Student: The target is the transcriptional activator hlyU from Glaciecola.

Target sequence: MDLKKLENSSKEAESLLKTLANSNRLMILCYLIKGPMTVSGLSESLALSQSAVSQHLLRLKQSNIVLVESKGKHAWYRIDSAEVTALMAVIQLIYCRNEEDLL

Starting minibinder sequence: SREELLKRIFERAKEVVKRAVEEGIDDPDRVNAMAMEPFIEVYKELVDDDDDDDDLQQLFSELNQLIDEELELAQ

Predicted starting complex, target first:
């Protein structure tokens, strides 16, 4: 057993869980599972300021959970982590009984 | 120092916003994405993976407010 390898994996898992431990970021990810969105679109959907959405997206982008792509004149954010997509599906199944919140 | 680094990065981000607007970029989401790059480059040096970094959260809030103001003035 490589103790250094095990320690690094647990630190990576801790970082991921800390990034997900915010209700607004969880809701952003719920929307992004459905498809790419702009900051403006997320702001309207969540009733959050564009500044607050931008701060959460920066945190998610720094953690490699989302990426931003320029398409046409707009910047579109999308989820870019199969692992996070799977985690969000489990979270939605447990806590979101409303059909509108499910994939 | 950390405070000096934060101030320097914030000034660079403000310059990015002004330059983007001067270049004719009028989409707030694109200006936002451009202005975040200086913070991404040094993010790990600025934060200990803690959501409660009040200084950084305040700077992000001020930067996003500046983006809104600059785009409104350019209309």
């Amino acid at each position: 057993m490589d103790l250094k390898k095990l320690e690094n994996s647990s630190k990576e898992a801790e970082s991921l869980l800390k990034t997900l431990a915010n209700s607004n970021r969880l809701m952003i990810l719920c929307y992004l599972i459905k498809g790419p969105m702009t900051v403006s679109g997320l702001s309207e959907s969540l009733a959050l300021s564009q500044s607050a959405v931008s701060q959460h997206l920066l945190r998610l982008k720094q953690s490699n959970i989302v990426l931003v792509e320029s398409k046409g004149k707009h910047a579109w954010y999308r989820i870019d982590s199969a692992e996070v997509t799977a985690l969000m599906a489990v979270i939605q199944l447990i806590y979101c009984r409303n059909e509108e919140d499910l994939l | 120092s950390r405070e000096e680094l934060l101030k320097r990065i914030f000034e660079r981000a403000k310059e990015v916003v002004k330059r983007a607007v001067e270049e004719g970029i009028d989409d707030p989401d694109r200006v936002n994405a451009m202005a975040m790059e200086p913070f991404i480059e040094v993010y790990k040096e600025l934060v200990d993976d803690d959501d409660d970094d009040d200084d950084l959260q305040q700077l992000f809030s001020e930067l996003n407010q500046l983006i809104d103001e600059e785009l409104e003035l350019a209309q």

Tutor: All structures and effects on binding here are computed predictions, not laboratory measurements.

Student: What does A33V/N64K do to the binder?

Tutor: It is predicted to be damaging. Binder A33 lightly brushes target V68 and Y77, while binder N64 skims target Q50, S51 and S54. Both changes add bulk, and lysine adds charge. The variant has no reliable placement on the target, so the cause is unclear, and the starting design remains the current lead.

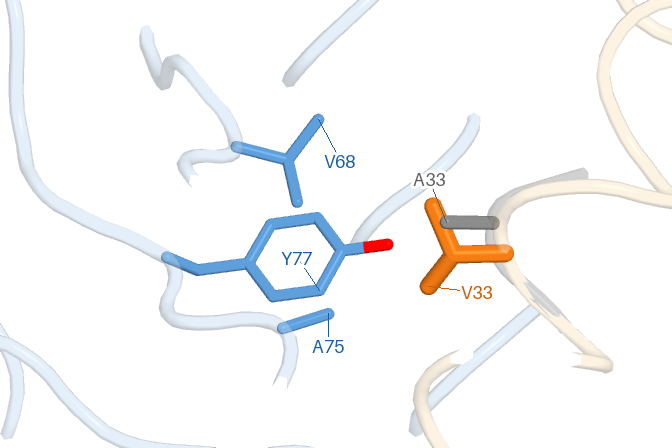
A33V beside target V68, A75 and Y77, with the old side chain gray, the new one orange and target residues blue. Here and below, any dashes link polar atoms that lie close in one sampled model; a bond that most other predictions lack is treated as absent in the text.

Student: What about D29P/D51G?

Tutor: The modelled interaction gets weaker, with no dependable binding arrangement. D29, in binder helix 2, hydrogen-bonds to the side chain and backbone of target S40. D51, in a binder loop, forms salt bridges with target R25 and R59. Proline and glycine lack the carboxylates behind these bonds, and either loss could matter.

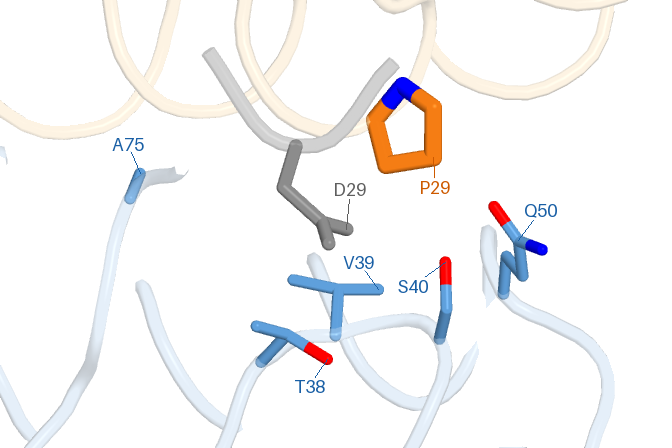
D29P, overlaid on the earlier design's pose, near target T38, V39 and S40.

Student: How does N32K/F60D fare?

Tutor: It is expected to be a weaker binder, and its placement is uncertain. Binder N32 hydrogen-bonds to target S54, while F60 in helix 3 rests against target Q55 and L58. Lysine may be too long for that bond, and aspartate would put a charge beside a hydrophobic leucine. Their effects cannot be separated here.

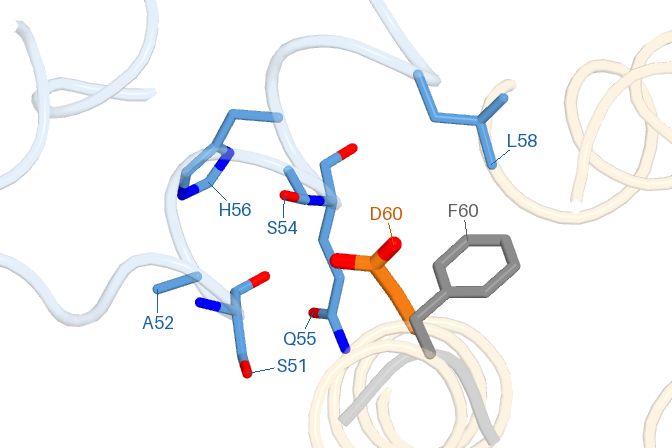
F60D, overlaid on the earlier design's pose, near target S54, Q55 and L58.

Student: And D29N alone?

Tutor: The predicted effect is negative, and no convincing complex emerges. Asparagine is about the size of aspartate, but is neutral and replaces an accepting oxygen with a hydrogen-bond donor. This suggests that the hydroxyl and backbone of target S40 prefer a charged acceptor.

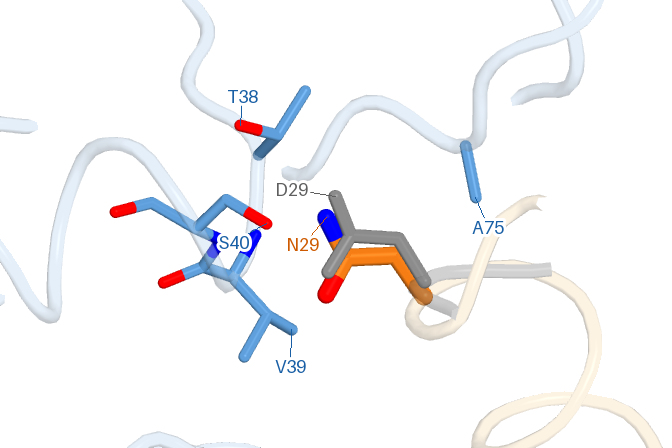
D29N, overlaid on the earlier design's pose, beside target T38 and S40.

Student: What happens with D29T/R30K?

Tutor: The modelled interaction weakens, leaving the new contacts uncertain. Binder R30 lies against target A75, and lysine preserves its charge. Threonine, however, is shorter than aspartate and neutral, so it may fail to hold target S40. That fits D29N, though R30K could contribute.

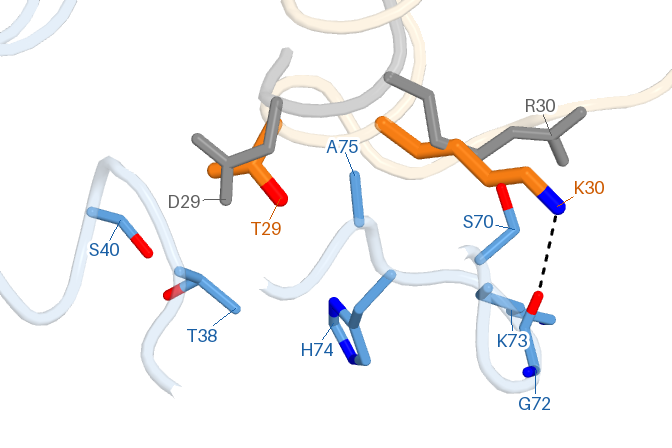
D29T/R30K with target T38, S40, S70 and A75.

Student: What does R30M give?

Tutor: This variant is expected to be a stronger binder and becomes the current lead. Methionine keeps the contact with target A75 and also settles against target S70. A flexible, uncharged side chain probably fits beside these small strand residues better than arginine does.

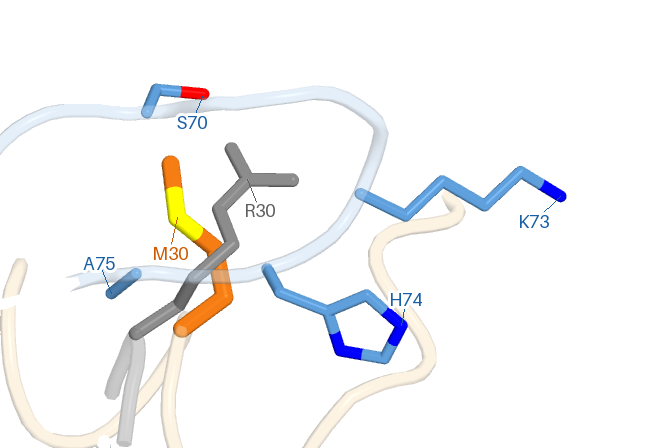
R30M beside target S70, H74 and A75.

Student: With M30 in place, what about D29E/N64S?

Tutor: It is predicted to be severely damaging, with no trustworthy placement. Binder N64 only grazes target Q50 and S51, whereas binder D29 sits snugly against target T38 and S40. Glutamate keeps the charge but adds a carbon, so the bonds to S40 may depend on reach too. N64S cannot be ruled out, though.

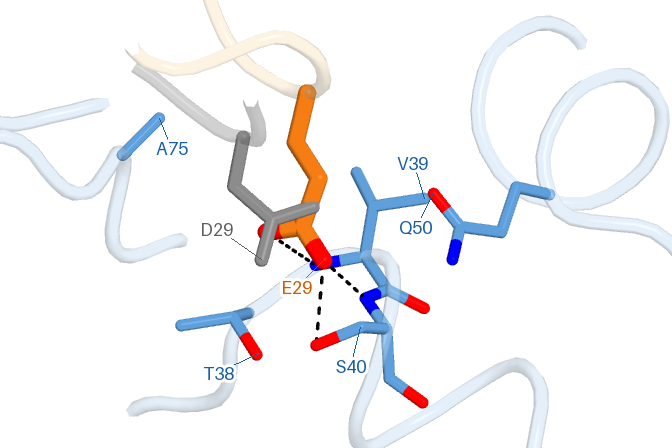
D29E near target T38, V39 and S40.

Student: How about I40L/L56I?

Tutor: The predicted effect is positive, and both changes carry forward. In binder helix 2, L40 retains the contacts with target L58 and K61 and adds Q62. In helix 3, I56 presses against target Q55, which L56 hardly reaches. Salt bridges from binder E37 to target K61 and binder D49 to target K18 disappear. Better shape matching may outweigh those losses, but neither change can be credited alone.

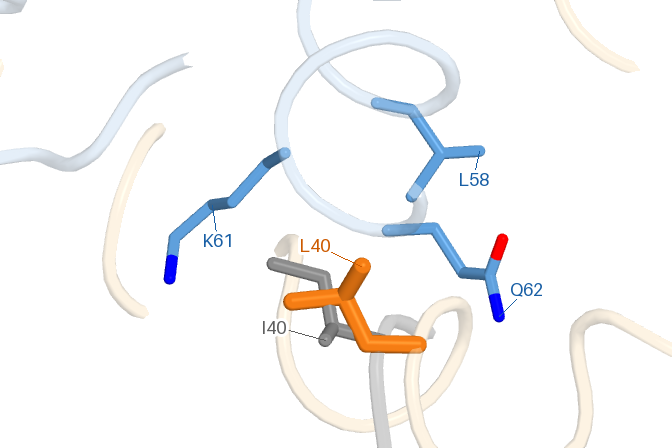
I40L with target L58, K61 and Q62.

Student: What comes of Q57E/S61D?

Tutor: The modelled interaction gets stronger, making this the current lead. Both positions are in binder helix 3. E57 stays against target S51 and A52, trading a hydrogen bond with Q55 for one with S49. Binder S61 scarcely meets target S51, but D61 hydrogen-bonds to it, including through backbone. Carboxylates plausibly suit this serine-rich patch. Elsewhere, binder M30 gains contact with target H74, and binder D53 gains a backbone hydrogen bond to target Q55.

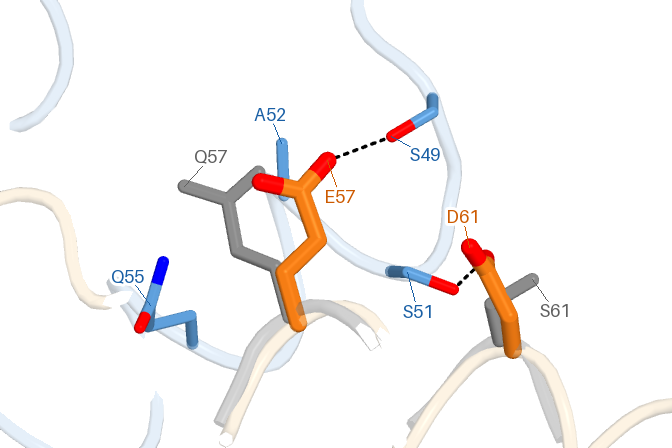
Q57E/S61D beside target S49, S51, A52 and Q55.

Student: And reversing a charge with K44E?

Tutor: That is predicted to be advantageous and joins the current lead. K44, in binder helix 2, only brushes target Q62, while glutamate hydrogen-bonds to it, probably by accepting from its amide. Binder D61 nestles against target S51 but loses the backbone bond. The bond from binder E57 to target S49 also goes, so neither appears essential.

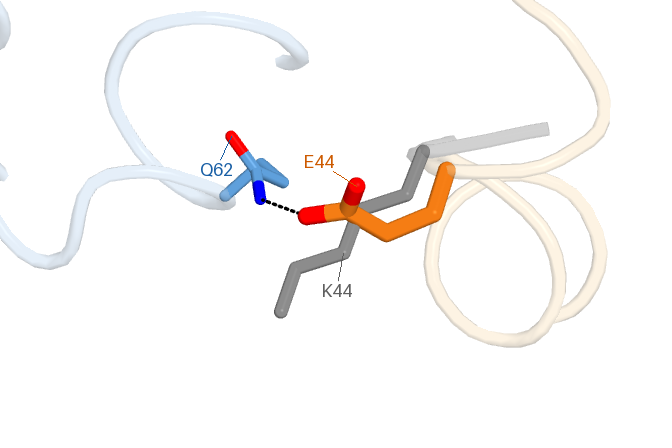
K44E next to target Q62.

Student: What does A33Y/D61L do?

Tutor: The predicted effect is negative. Binder Y33 leans on target K61 and V68, where alanine offers little contact, and binder I56 reaches target L58. But binder L61 cannot make aspartate's hydrogen bond to target S51 and hardly meets it. That loss may outweigh the added packing, or tyrosine may be too bulky.

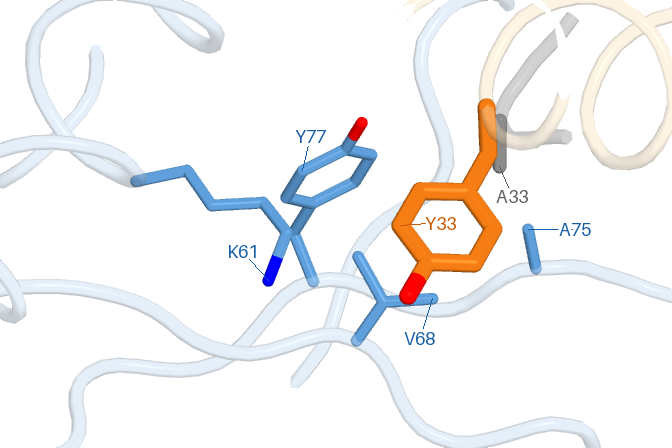
A33Y among target K61, V68, A75 and Y77.

Student: How does F10Y/M36Q compare?

Tutor: It is expected to be a much weaker binder, with no reliable bound arrangement. F10, in binder helix 1, has no consistent target contact. M36, in helix 2, lies against target S54, L57 and L58. Placing a polar amide by those leucines is the likelier problem, although F10Y might affect the binder's fold.

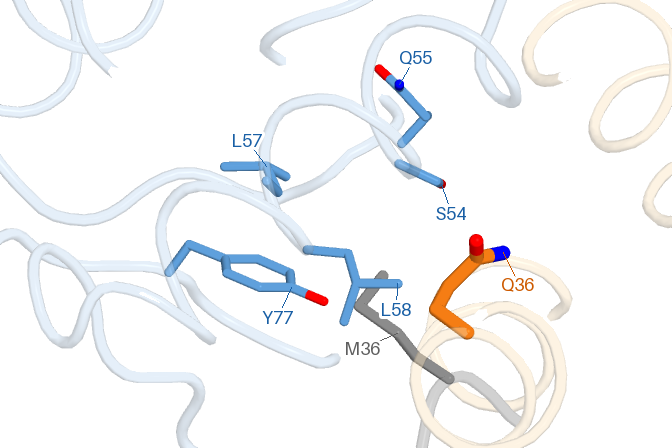
M36Q near target S54, L57 and L58.

Student: What about F60N by itself?

Tutor: The modelled interaction gets far weaker. In the current lead, the F60 ring spans target S51, S54, Q55 and L58. The variant's contacts are uncertain, but a small polar asparagine presumably cannot cover that stretch of helix. The same reasoning fits the variant containing F60D.

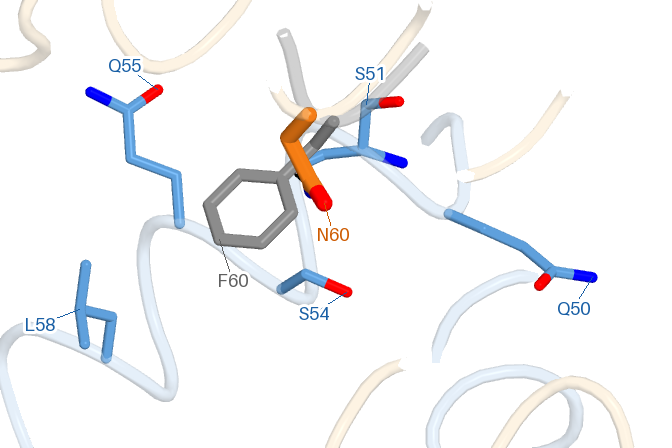
F60N with target S51, S54, Q55 and L58.

Student: And E4A/M36Q?

Tutor: The predicted effect is strongly negative. Binder position 4, in helix 1, makes no lasting target contact before or after. Binder Q36 only skims target S54, L58, K61 and Y77, giving up methionine's close fit, and binder D61 loses its packing against target S51. Suspicion again falls on M36Q.

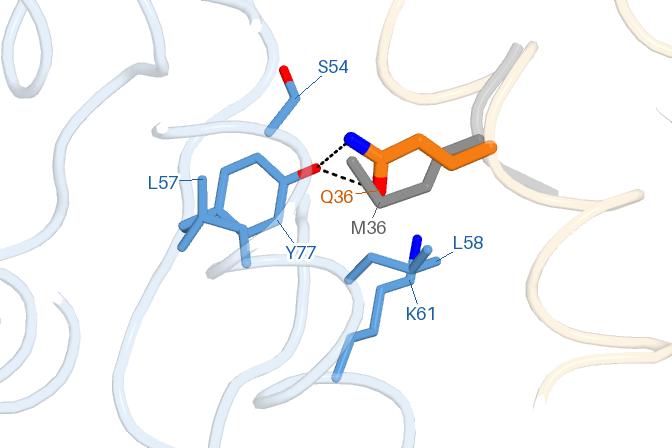
M36Q beside target S54, L58, K61 and Y77.

Student: What happens with M36Q/D52N?

Tutor: This too is expected to be a far weaker binder. Here Q36 contacts target L58 and hydrogen-bonds to K61, but lacks methionine's packing against S54 and L57. In the binder loop, D52 grazes target Q55 and H56, and N52 only Q55. M36Q never appears alone, yet every variant containing it fares badly, suggesting that a new hydrogen bond cannot replace the hydrophobic fit.

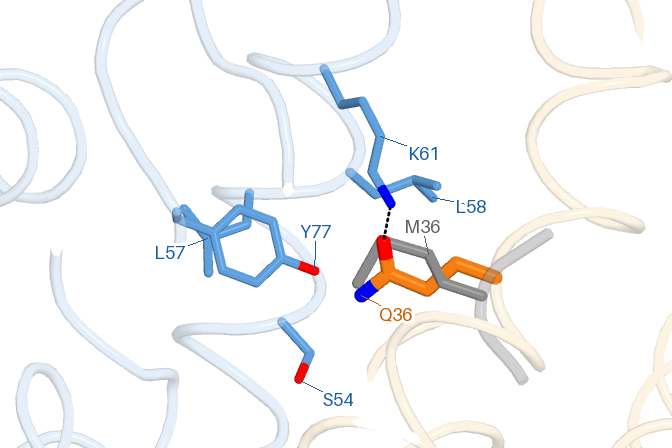
M36Q with target S54, L57, L58 and K61.

Student: What is the effect of N32L?

Tutor: It is predicted to be highly damaging. Leucine is similar in size to asparagine, but cannot make its hydrogen bond to target S54 and keeps only a faint contact. Binder D29 also loses its packing against target T38, as does binder I56 against target Q55. The N32 bond may therefore help seat the whole binder.

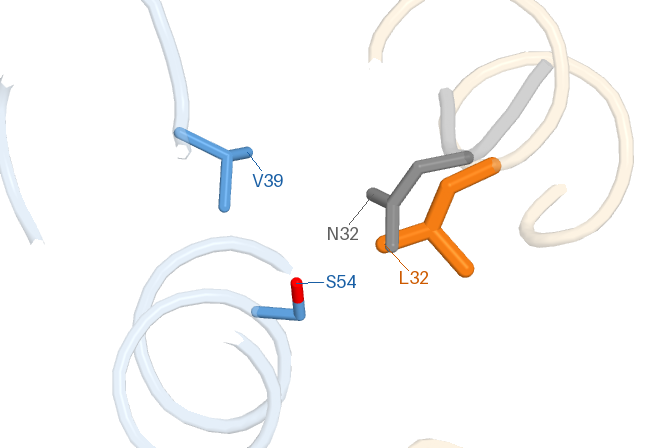
N32L near target V39 and S54.

Student: Which design comes out best overall?

Tutor: The one carrying R30M/I40L/K44E/L56I/Q57E/S61D. It is expected to be a much stronger binder than the start, and its interface is predicted with confidence.

Final sequence: SREELLKRIFERAKEVVKRAVEEGIDDPDMVNAMAMEPFLEVYEELVDDDDDDDDIEQLFDELNQLIDEELELAQ

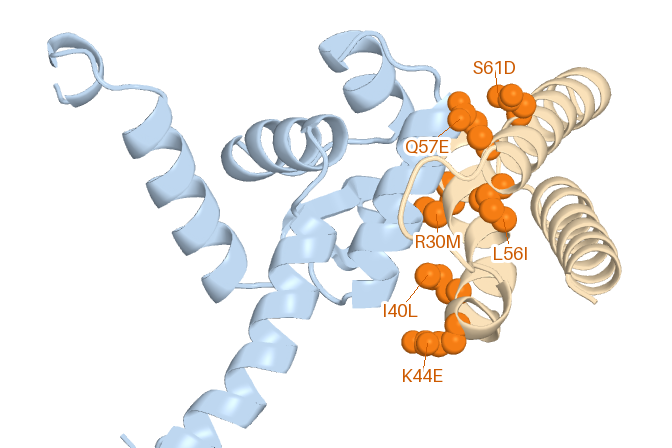
The final complex, with the target pale blue, the binder pale orange and side chains that differ from the start as orange spheres.

Student: So what does this target want from a binder?

Tutor: The predictions favor a hydrophobic center around target L58, with methionine at binder position 36 and an aromatic ring at 60, supported by F39, L40 and Y43. Nearby, binder I56 meets target Q55, and uncharged M30 suits target S70, H74 and A75.

Around that center, they favor well-placed polar groups: binder D29 for target S40, N32 for target S54 and E44 for target Q62. Binder E57 and D61 suit the region around target S51, although, like L40 and I56, their benefit is seen only as a pair. Binder D27 and D51 add loop contacts with target H74 and R25, respectively.

They argue against polar replacements at 36 or 60, a hydrophobic one at 32, and altering the charge or length of D29. Extra bulk at 33 is also suspect, though that evidence comes only from paired changes.